The target was an AsnC family transcriptional regulator from Alphaproteobacteria, possibly a single domain of it. Its site consisted of a helix beside an exposed strand, with which the third strand of an 82-residue minibinder paired. All structures and outcomes here were computed, and none was verified by measurement.

Target sequence: MRSLESLEIRILTELQKNGRLTNQDLADLVGLSPSACWRRVRSLEEEGVIKNYQARVSGAKVGFPETIFARVSLEKHSDNLVQNFEDAIINQPEVIECFATSGDSDYLLRVVASDISAYDHFIQKFLLKIEGVSQVRSNFQLREVKGLSPYPL

Starting binder: SKKKLTVNITRGESPDPSLYFYILRLEAFDPESGALRIDYFALRVKEPLTKEDLLAIRDEMIEQVADQIGDYDPNIETNINI

Structure prediction before any mutation:
Amino acid sequence: MRSLESLEIRILTELQKNGRLTNQDLADLVGLSPSACWRRVRSLEEEGVIKNYQARVSGAKVGFPETIFARVSLEKHSDNLVQNFEDAIINQPEVIECFATSGDSDYLLRVVASDISAYDHFIQKFLLKIEGVSQVRSNFQLREVKGLSPYPL
Amino acid sequence: SKKKLTVNITRGESPDPSLYFYILRLEAFDPESGALRIDYFALRVKEPLTKEDLLAIRDEMIEQVADQIGDYDPNIETNINI
């Protein structure tokens, strides 16, 4: 893959800080004409360097004040059990992130809930019912020390 | 002050009706930091478990995570509803 030019790095740096910059504002910040800036951003989007633009929402202000980091272990790692688990997770809105990880658990989930009771219900009615799930280790987030931050380009 | 451990043991509905499904929920609360840890252990077995079996499994569950929990009150509140 090609390396990023210094100008592209500046574009990505500014967009990671504020995805709502107008094309004119971005062009001014990076020293391009509006048309040149638009073409460079379009190219980064078409290549998948810029994946998407999404608002980051406060869970606490929209009814999901609890964030739980759940580590899930499967009792067996057949292709069928793995696929069934991952398909179930993809379709479950309470799970806002899921990663297959190395270590003493198979998956790390970020789960959001209105309270502890809602989390217990989610675990017992959904997660533990997935075939092969043997253990769920949960740590409740106490506070967010640092949120999702820009890549250091 | 030592962490307080609570274990709740319930019987759940198994997707496979030939199996007995038990859920052990371990809650460890650190009153000094406010940290909360909740671990679940799911058992799917062909024969029903006795209260004595479940208490032994509780002890094994706690032993498995004891290093991660640290210092705790050995008087473990346990509720069994099966």
């Amino acid at each position: 893959m090609r390396s990023l030019e210094s100008l592209e790095i500046r574009i990505l740096t500014e967009l990671q800080k504020n995805g709502r910059l107008t094309n004119q504002d971005l062009a001014d910040l990076v020293g391009l004409s509006p048309s040149a800036c638009w073409r460079r951003v379009r190219s980064l989007e078409e290549e998948g360097v810029i994946k998407n633009y999404q608002a980051r929402v406060s869970g606490a202000k929209v009814g999901f004040p609890e964030t739980i980091f759940a580590r899930v272990s499967l009792e067996k790692h057949s292709d069928n059990l793995v696929q069934n688990f991952e398909d179930a997770i993809i379709n479950q809105p309470e799970v806002i992130e899921c990663f297959a990880t190395s270590g003493d658990s198979d998956y790390l989930l970020r789960v959001v809930a209105s309270d502890i009771s809602a989390y217990d219900h989610f675990i017992q009615k959904f997660l533990l019912k997935i075939e092969g799930v043997s253990q769920v280790r949960s740590n409740f987030q106490l506070r967010e020390v640092k949120g999702l931050s820009p890549y250091p380009l | 002050s030592k962490k307080k451990l609570t274990v709740n043991i319930t019987r759940g509905e198994s997707p496979d009706p030939s199996l007995y499904f038990y859920i052990l929920r371990l809650e460890a609360f650190d009153p000094e930091s406010g940290a909360l840890r909740i671990d679940y252990f799911a058992l799917r077995v062909k024969e029903p478990l006795t209260k004595e079996d479940l208490l032994a499994i509780r002890d094994e569950m706690i032993e498995q995570v004891a290093d991660q929990i640290g210092d705790y009150d050995p008087n473990i509140e346990t509720n069994i509803n099966i």

Residues numbered above 100 always belong to the target. Each candidate was made from, and compared with, the best design so far, called the incumbent.

The binder bearing Thr10His+Ile38Gln was predicted to stick far worse than the starting design. Binder Ile38 had rested against Phe140 and made backbone hydrogen bonds with Ser138. Glutamine lost those bonds and put a polar amide against hydrophobic Ile116 and Phe140, probably a poor match. His10 only grazed Gln124, though its share was not isolated.

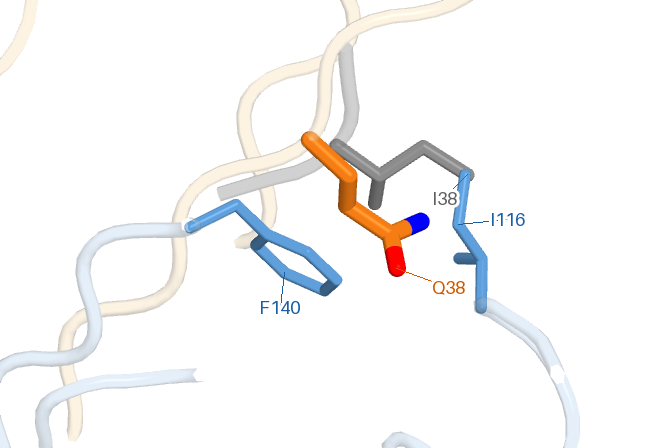
Ile38Gln is overlaid near target Ile116 and Phe140, with the old side chain gray, the new one orange and target residues blue. Each close-up shows one of several predicted models, with close polar atoms joined by dashes; the text goes by what most predictions agree on, which may be fewer bonds.

Computationally, the candidate carrying Tyr20Phe bound comparably to the incumbent and was not kept. Neither ring, on the binder's second strand, made steady target contact, which may be why the hydroxyl was dispensable.

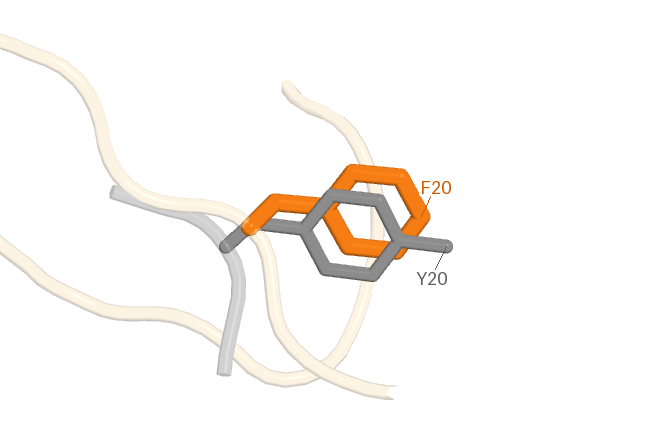
Tyr20Phe is overlaid, with no target residue close enough to draw.

Tyr40Gln+Ala42Tyr likely disfavored complex formation severely. On the pairing strand, Tyr40 had packed against Ile123, Leu128 and Val136 and hydrogen-bonded to Asp120, while Ala42 had paired with Ser134. The candidate could not be placed reliably, so lost packing at 40 and crowding at 42 were only possible explanations.

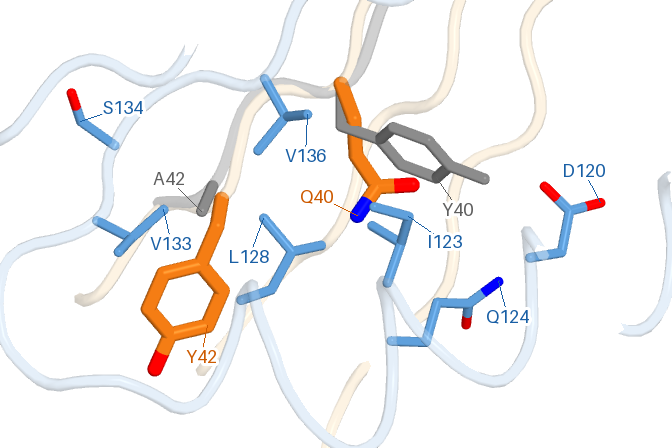
Tyr40Gln+Ala42Tyr is laid onto the earlier pose near target Asp120, Leu128, Ser134 and Val136.

For Ile38Met+Phe41Trp, predicted binding was weaker than the incumbent's. Met38 touched Ile116 and Phe140 but lacked the hydrogen bonds to Ser138, and the ring at 41 moved from Gln135 to Arg137. Binder Glu60 gained a salt bridge with Arg137, yet Tyr40 lost Ile123, suggesting a less well seated strand.

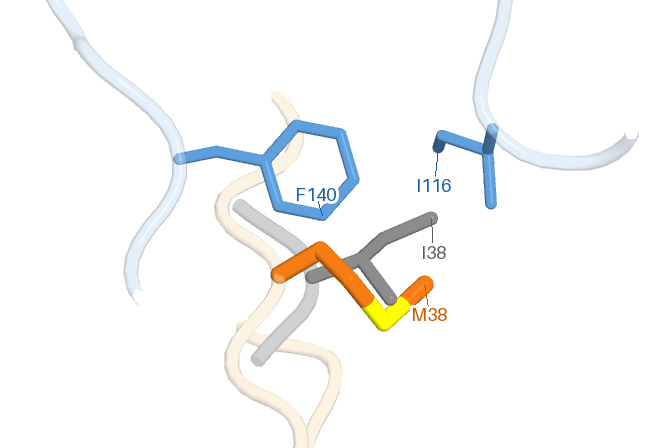
Ile38Met is overlaid beside target Ile116 and Phe140.

In the Leu54Ala candidate, modelled recognition of the target was better, making it the new incumbent. This position in the binder's helix had no steady target contact before or after. Binder Gln68 gained a hydrogen bond to Arg137, so the smaller side chain may have helped indirectly by letting the helix settle differently.

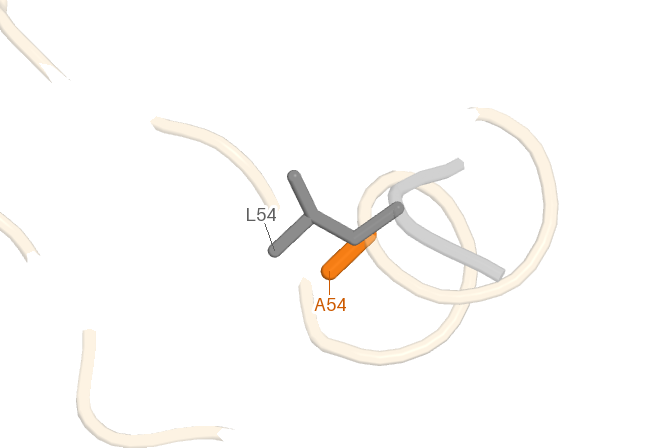
Leu54Ala is shown with no target residue in range.

The binder bearing Leu36Ile+Tyr40Gly was expected to stick worse than the incumbent. Leu36 had packed against Ile116 and Phe140 and paired with the latter's backbone, whereas isoleucine merely brushed them. Gly40 kept the backbone bond to Val136 but had no side chain to reach the target helix. New contacts elsewhere, including binder Asp39 with Ser138, apparently did not compensate.

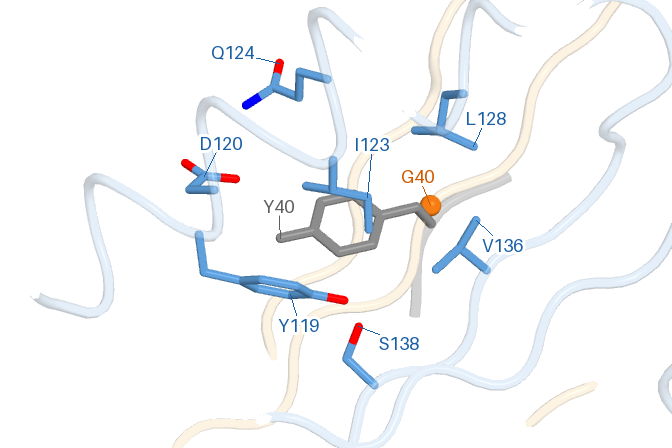
Tyr40Gly is shown among target Asp120, Ile123, Leu128 and Val136.

Computationally, Tyr40Met+Arg44Tyr bound unfavorably compared with the incumbent. Methionine preserved much of the packing against the helix, but not the hydrogen bond to Asp120. Binder Arg44 had hydrogen-bonded to the backbones of Leu128, Ile130 and Val133, a job suited to its several donor groups; tyrosine only skimmed Leu128. Either loss could have mattered.

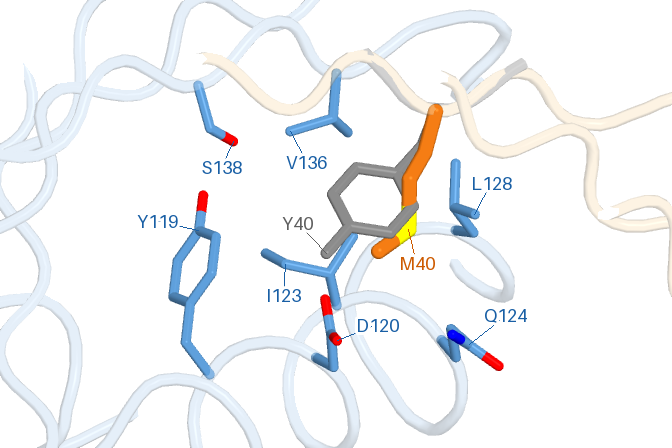
Tyr40Met faces target Asp120, Ile123, Gln124 and Leu128.

Ile23Arg+Arg37Gln likely disfavored complex formation. Gln37 removed a positive charge from beside target Arg71 and Arg137, but made only faint contact with Ser138 and Asn139. On the second strand, Arg23 lay against Gln124 and Leu128 as isoleucine had, and a charge beside that leucine may have outweighed any relief at 37.

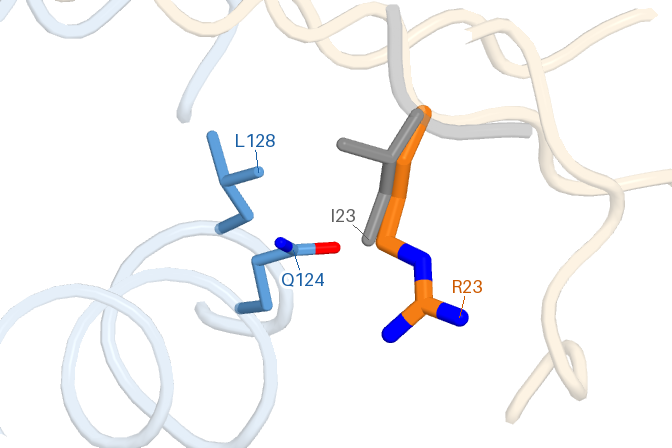
Ile23Arg lies beside target Gln124 and Leu128.

With Arg37Glu+Asp39Trp, predicted binding was stronger than the incumbent's, and both mutations were carried forward. Glu37 turned a like-charge encounter with Arg137 into a salt bridge and hydrogen-bonded to Asn139. Trp39 lay against Arg137 as aspartate had, now offering a broad aromatic face of the kind arginine favors. Both changes were plausible contributors, despite binder Leu36 loosening from Ile116.

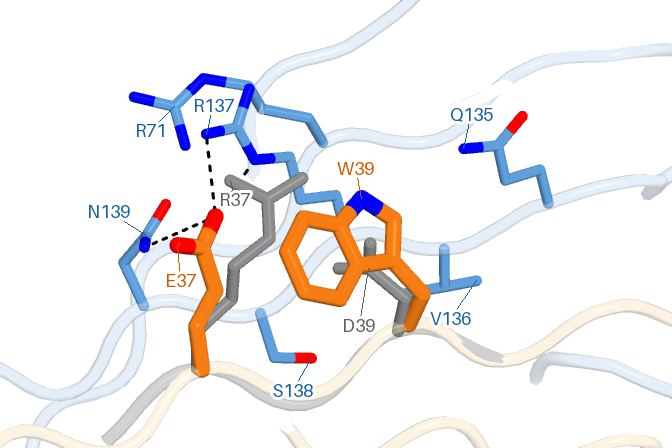
Arg37Glu+Asp39Trp is shown with target Arg71, Arg137 and Asn139.

In the Glu37Met+Tyr40Glu candidate, computed recognition was far poorer. Met37 gave up the salt bridge and the bond to Asn139. Glu40 kept its backbone pairing and touched Leu128, but shed most of the ring's packing and brought a negative charge near Asp120, which probably repelled it.

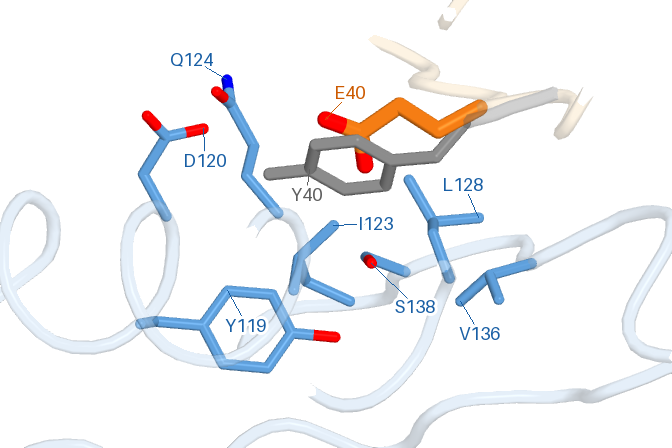
Tyr40Glu appears near target Asp120, Leu128 and Val136.

The binder bearing Glu13Val+Glu37Leu was predicted to stick worse than the incumbent. Loop position 13 scarcely reached Lys129 in either form. Leu37 still leaned on Asn139 but could form neither the hydrogen bond nor the Arg137 salt bridge, making it the likelier cause.

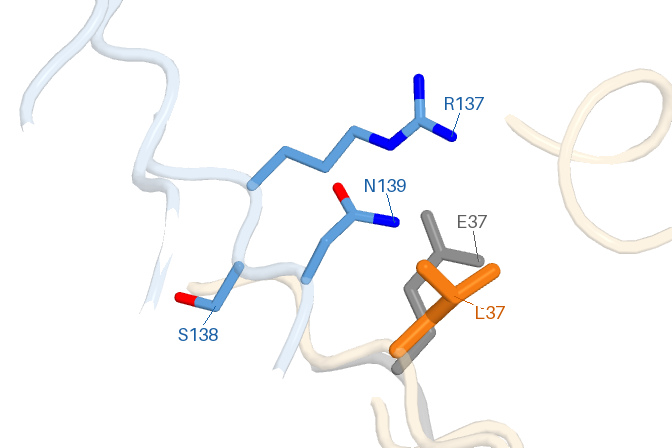
Glu37Leu faces target Arg137, Ser138 and Asn139.

Computationally, Glu37Leu+Ala42Glu bound very unfavorably compared with the incumbent, and no reliable arrangement emerged. Binder Ala42 had fitted against Leu128 and Ser134. Since the previous candidate also carried Leu37 and suffered less, a larger, charged residue in this snug spot probably added to the damage.

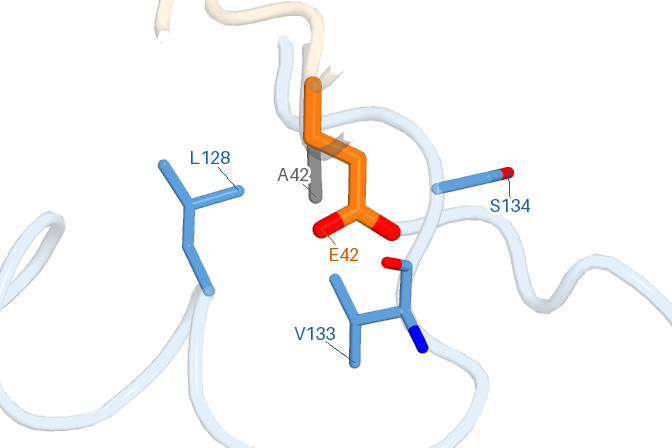
Ala42Glu is shown by target Leu128, Val133 and Ser134.

Ile23Val+Tyr40Phe likely left complex formation about unchanged, and the incumbent stayed. Val23 retained the contacts with Gln124 and Leu128. Phe40 lost the hydrogen bond to Asp120 but still covered Ile123, Gln124, Leu128 and Val136, suggesting that the ring mattered more than its hydroxyl.

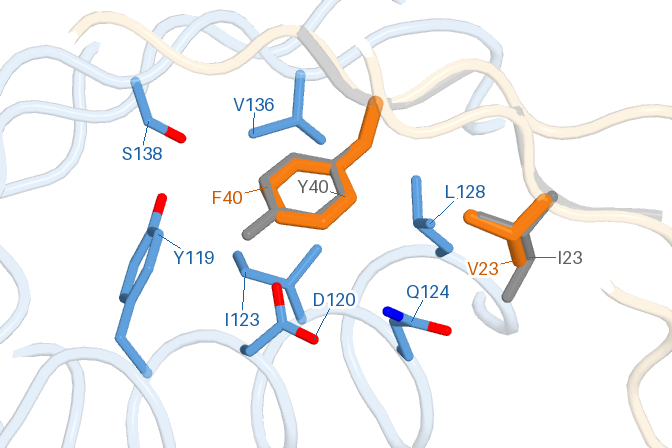
Ile23Val+Tyr40Phe appears with target Asp120, Ile123, Gln124 and Leu128.

For Gly12Glu+Leu36Ile, modelled binding was stronger, and this candidate became the incumbent. Gly12, in a binder loop, had made no steady contact, whereas glutamate formed salt bridges with Lys125 and Lys129 on the target helix. Position 36 touched the target only lightly before and after, so the new charge pairing was the more plausible benefit, though it was not tested alone.

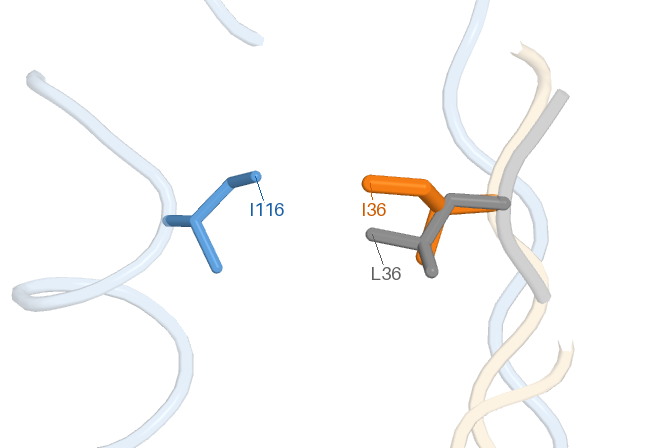
Leu36Ile is shown beside target Ile116.

In the Ala42Ile+Arg44Gly candidate, predicted recognition was far poorer. Gly44 lost all of arginine's bonds to the target backbone. Ile42 still paired with Ser134 and touched Leu128, but binder Pro15 and Phe21 came away from the target helix while Ile36 gained contact with Phe140. Extra bulk and a missing anchor may together have tilted the binder.

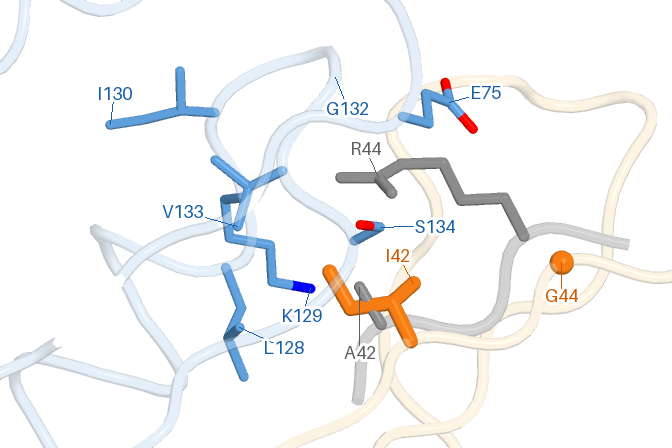
Ala42Ile+Arg44Gly is shown near target Leu128, Ile130, Val133 and Ser134.

The binder bearing Arg44Met was expected to stick worse than the incumbent. Methionine is long but its side chain donates no hydrogen bonds, and it made no steady contact where arginine had held the backbones of Leu128, Ile130 and Val133. This single mutation isolated the value of Arg44, which probably capped the end of the target helix.

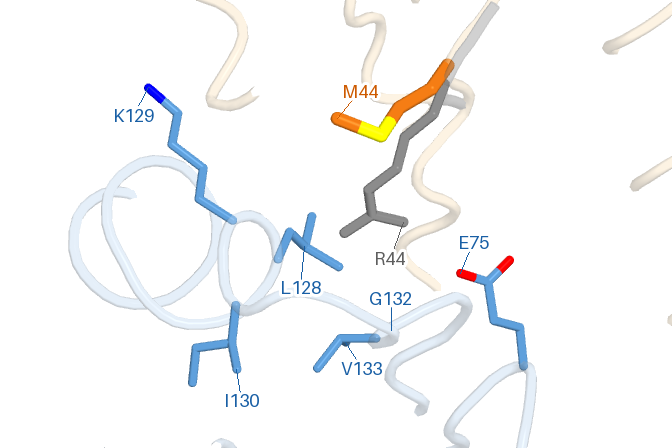
Arg44Met faces target Leu128, Ile130 and Val133.

Computationally, Arg25Lys+Gln64Arg bound comparably to the incumbent and was not kept. Lysine preserved the second strand's salt bridge to Asp120, suggesting that either positive residue could serve. Position 64, in the binder's helix, only grazed Gln135 either way.

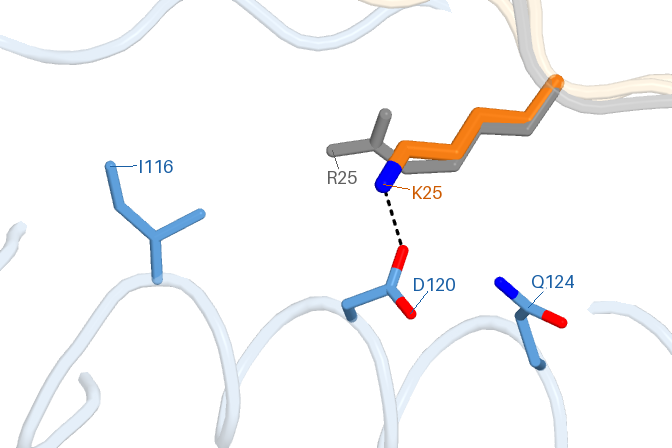
Arg25Lys appears with target Ile116, Asp120 and Gln124.

Glu13Trp+Ile38Ser likely disfavored complex formation. Trp13 kept the loop's backbone hydrogen bond to Lys129. Ser38 stayed paired with Ser138 but no longer packed against Phe140, and binder Tyr40 lost its packing against Tyr119 and Val136. Small, polar serine probably left this hydrophobic surface poorly covered.

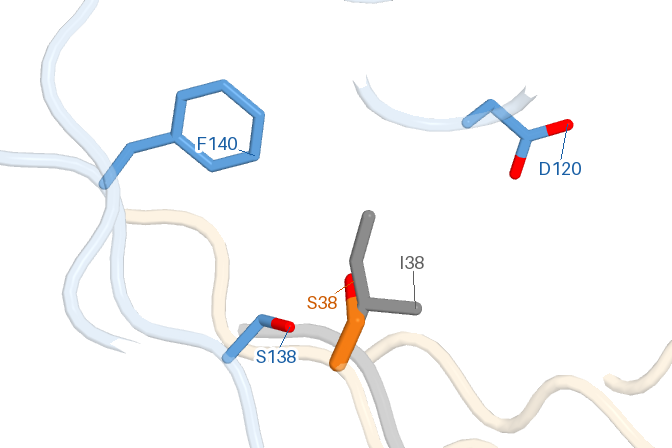
Ile38Ser is shown near target Asp120, Ser138 and Phe140.

The best design overall carried Gly12Glu+Leu36Ile+Arg37Glu+Asp39Trp+Leu54Ala. It was predicted to bind far better than the start, with a confidently modelled interface.

Final binder: SKKKLTVNITREESPDPSLYFYILRLEAFDPESGAIEIWYFALRVKEPLTKEDALAIRDEMIEQVADQIGDYDPNIETNINI

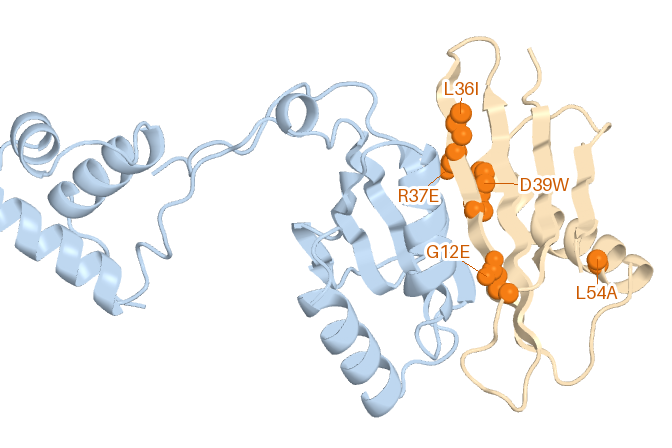
The final complex shows the target in pale blue and the binder in pale orange, with mutated side chains as orange spheres.

The predictions favored a binder strand paired with target Ser134, Val136 and Ser138, presenting isoleucine at 38 to Phe140, an aromatic ring at 40 to the patch around Ile123 and Leu128, and a small alanine at 42. Arg44 anchored the end of the target helix. Around this core they favored complementary charges: Glu37 for Arg137, with Trp39 alongside, Glu12 for Lys125 and Lys129, and arginine or lysine at 25 for Asp120. A compact hydrophobic residue suited binder position 23, and alanine at 54 helped from outside the interface.

The predictions argued against removing the ring at 40, enlarging 42, replacing Arg44, making 23 or 38 polar, and placing like charges near Asp120 or Arg137. Because most mutations came in pairs, most of these preferences remained inferences.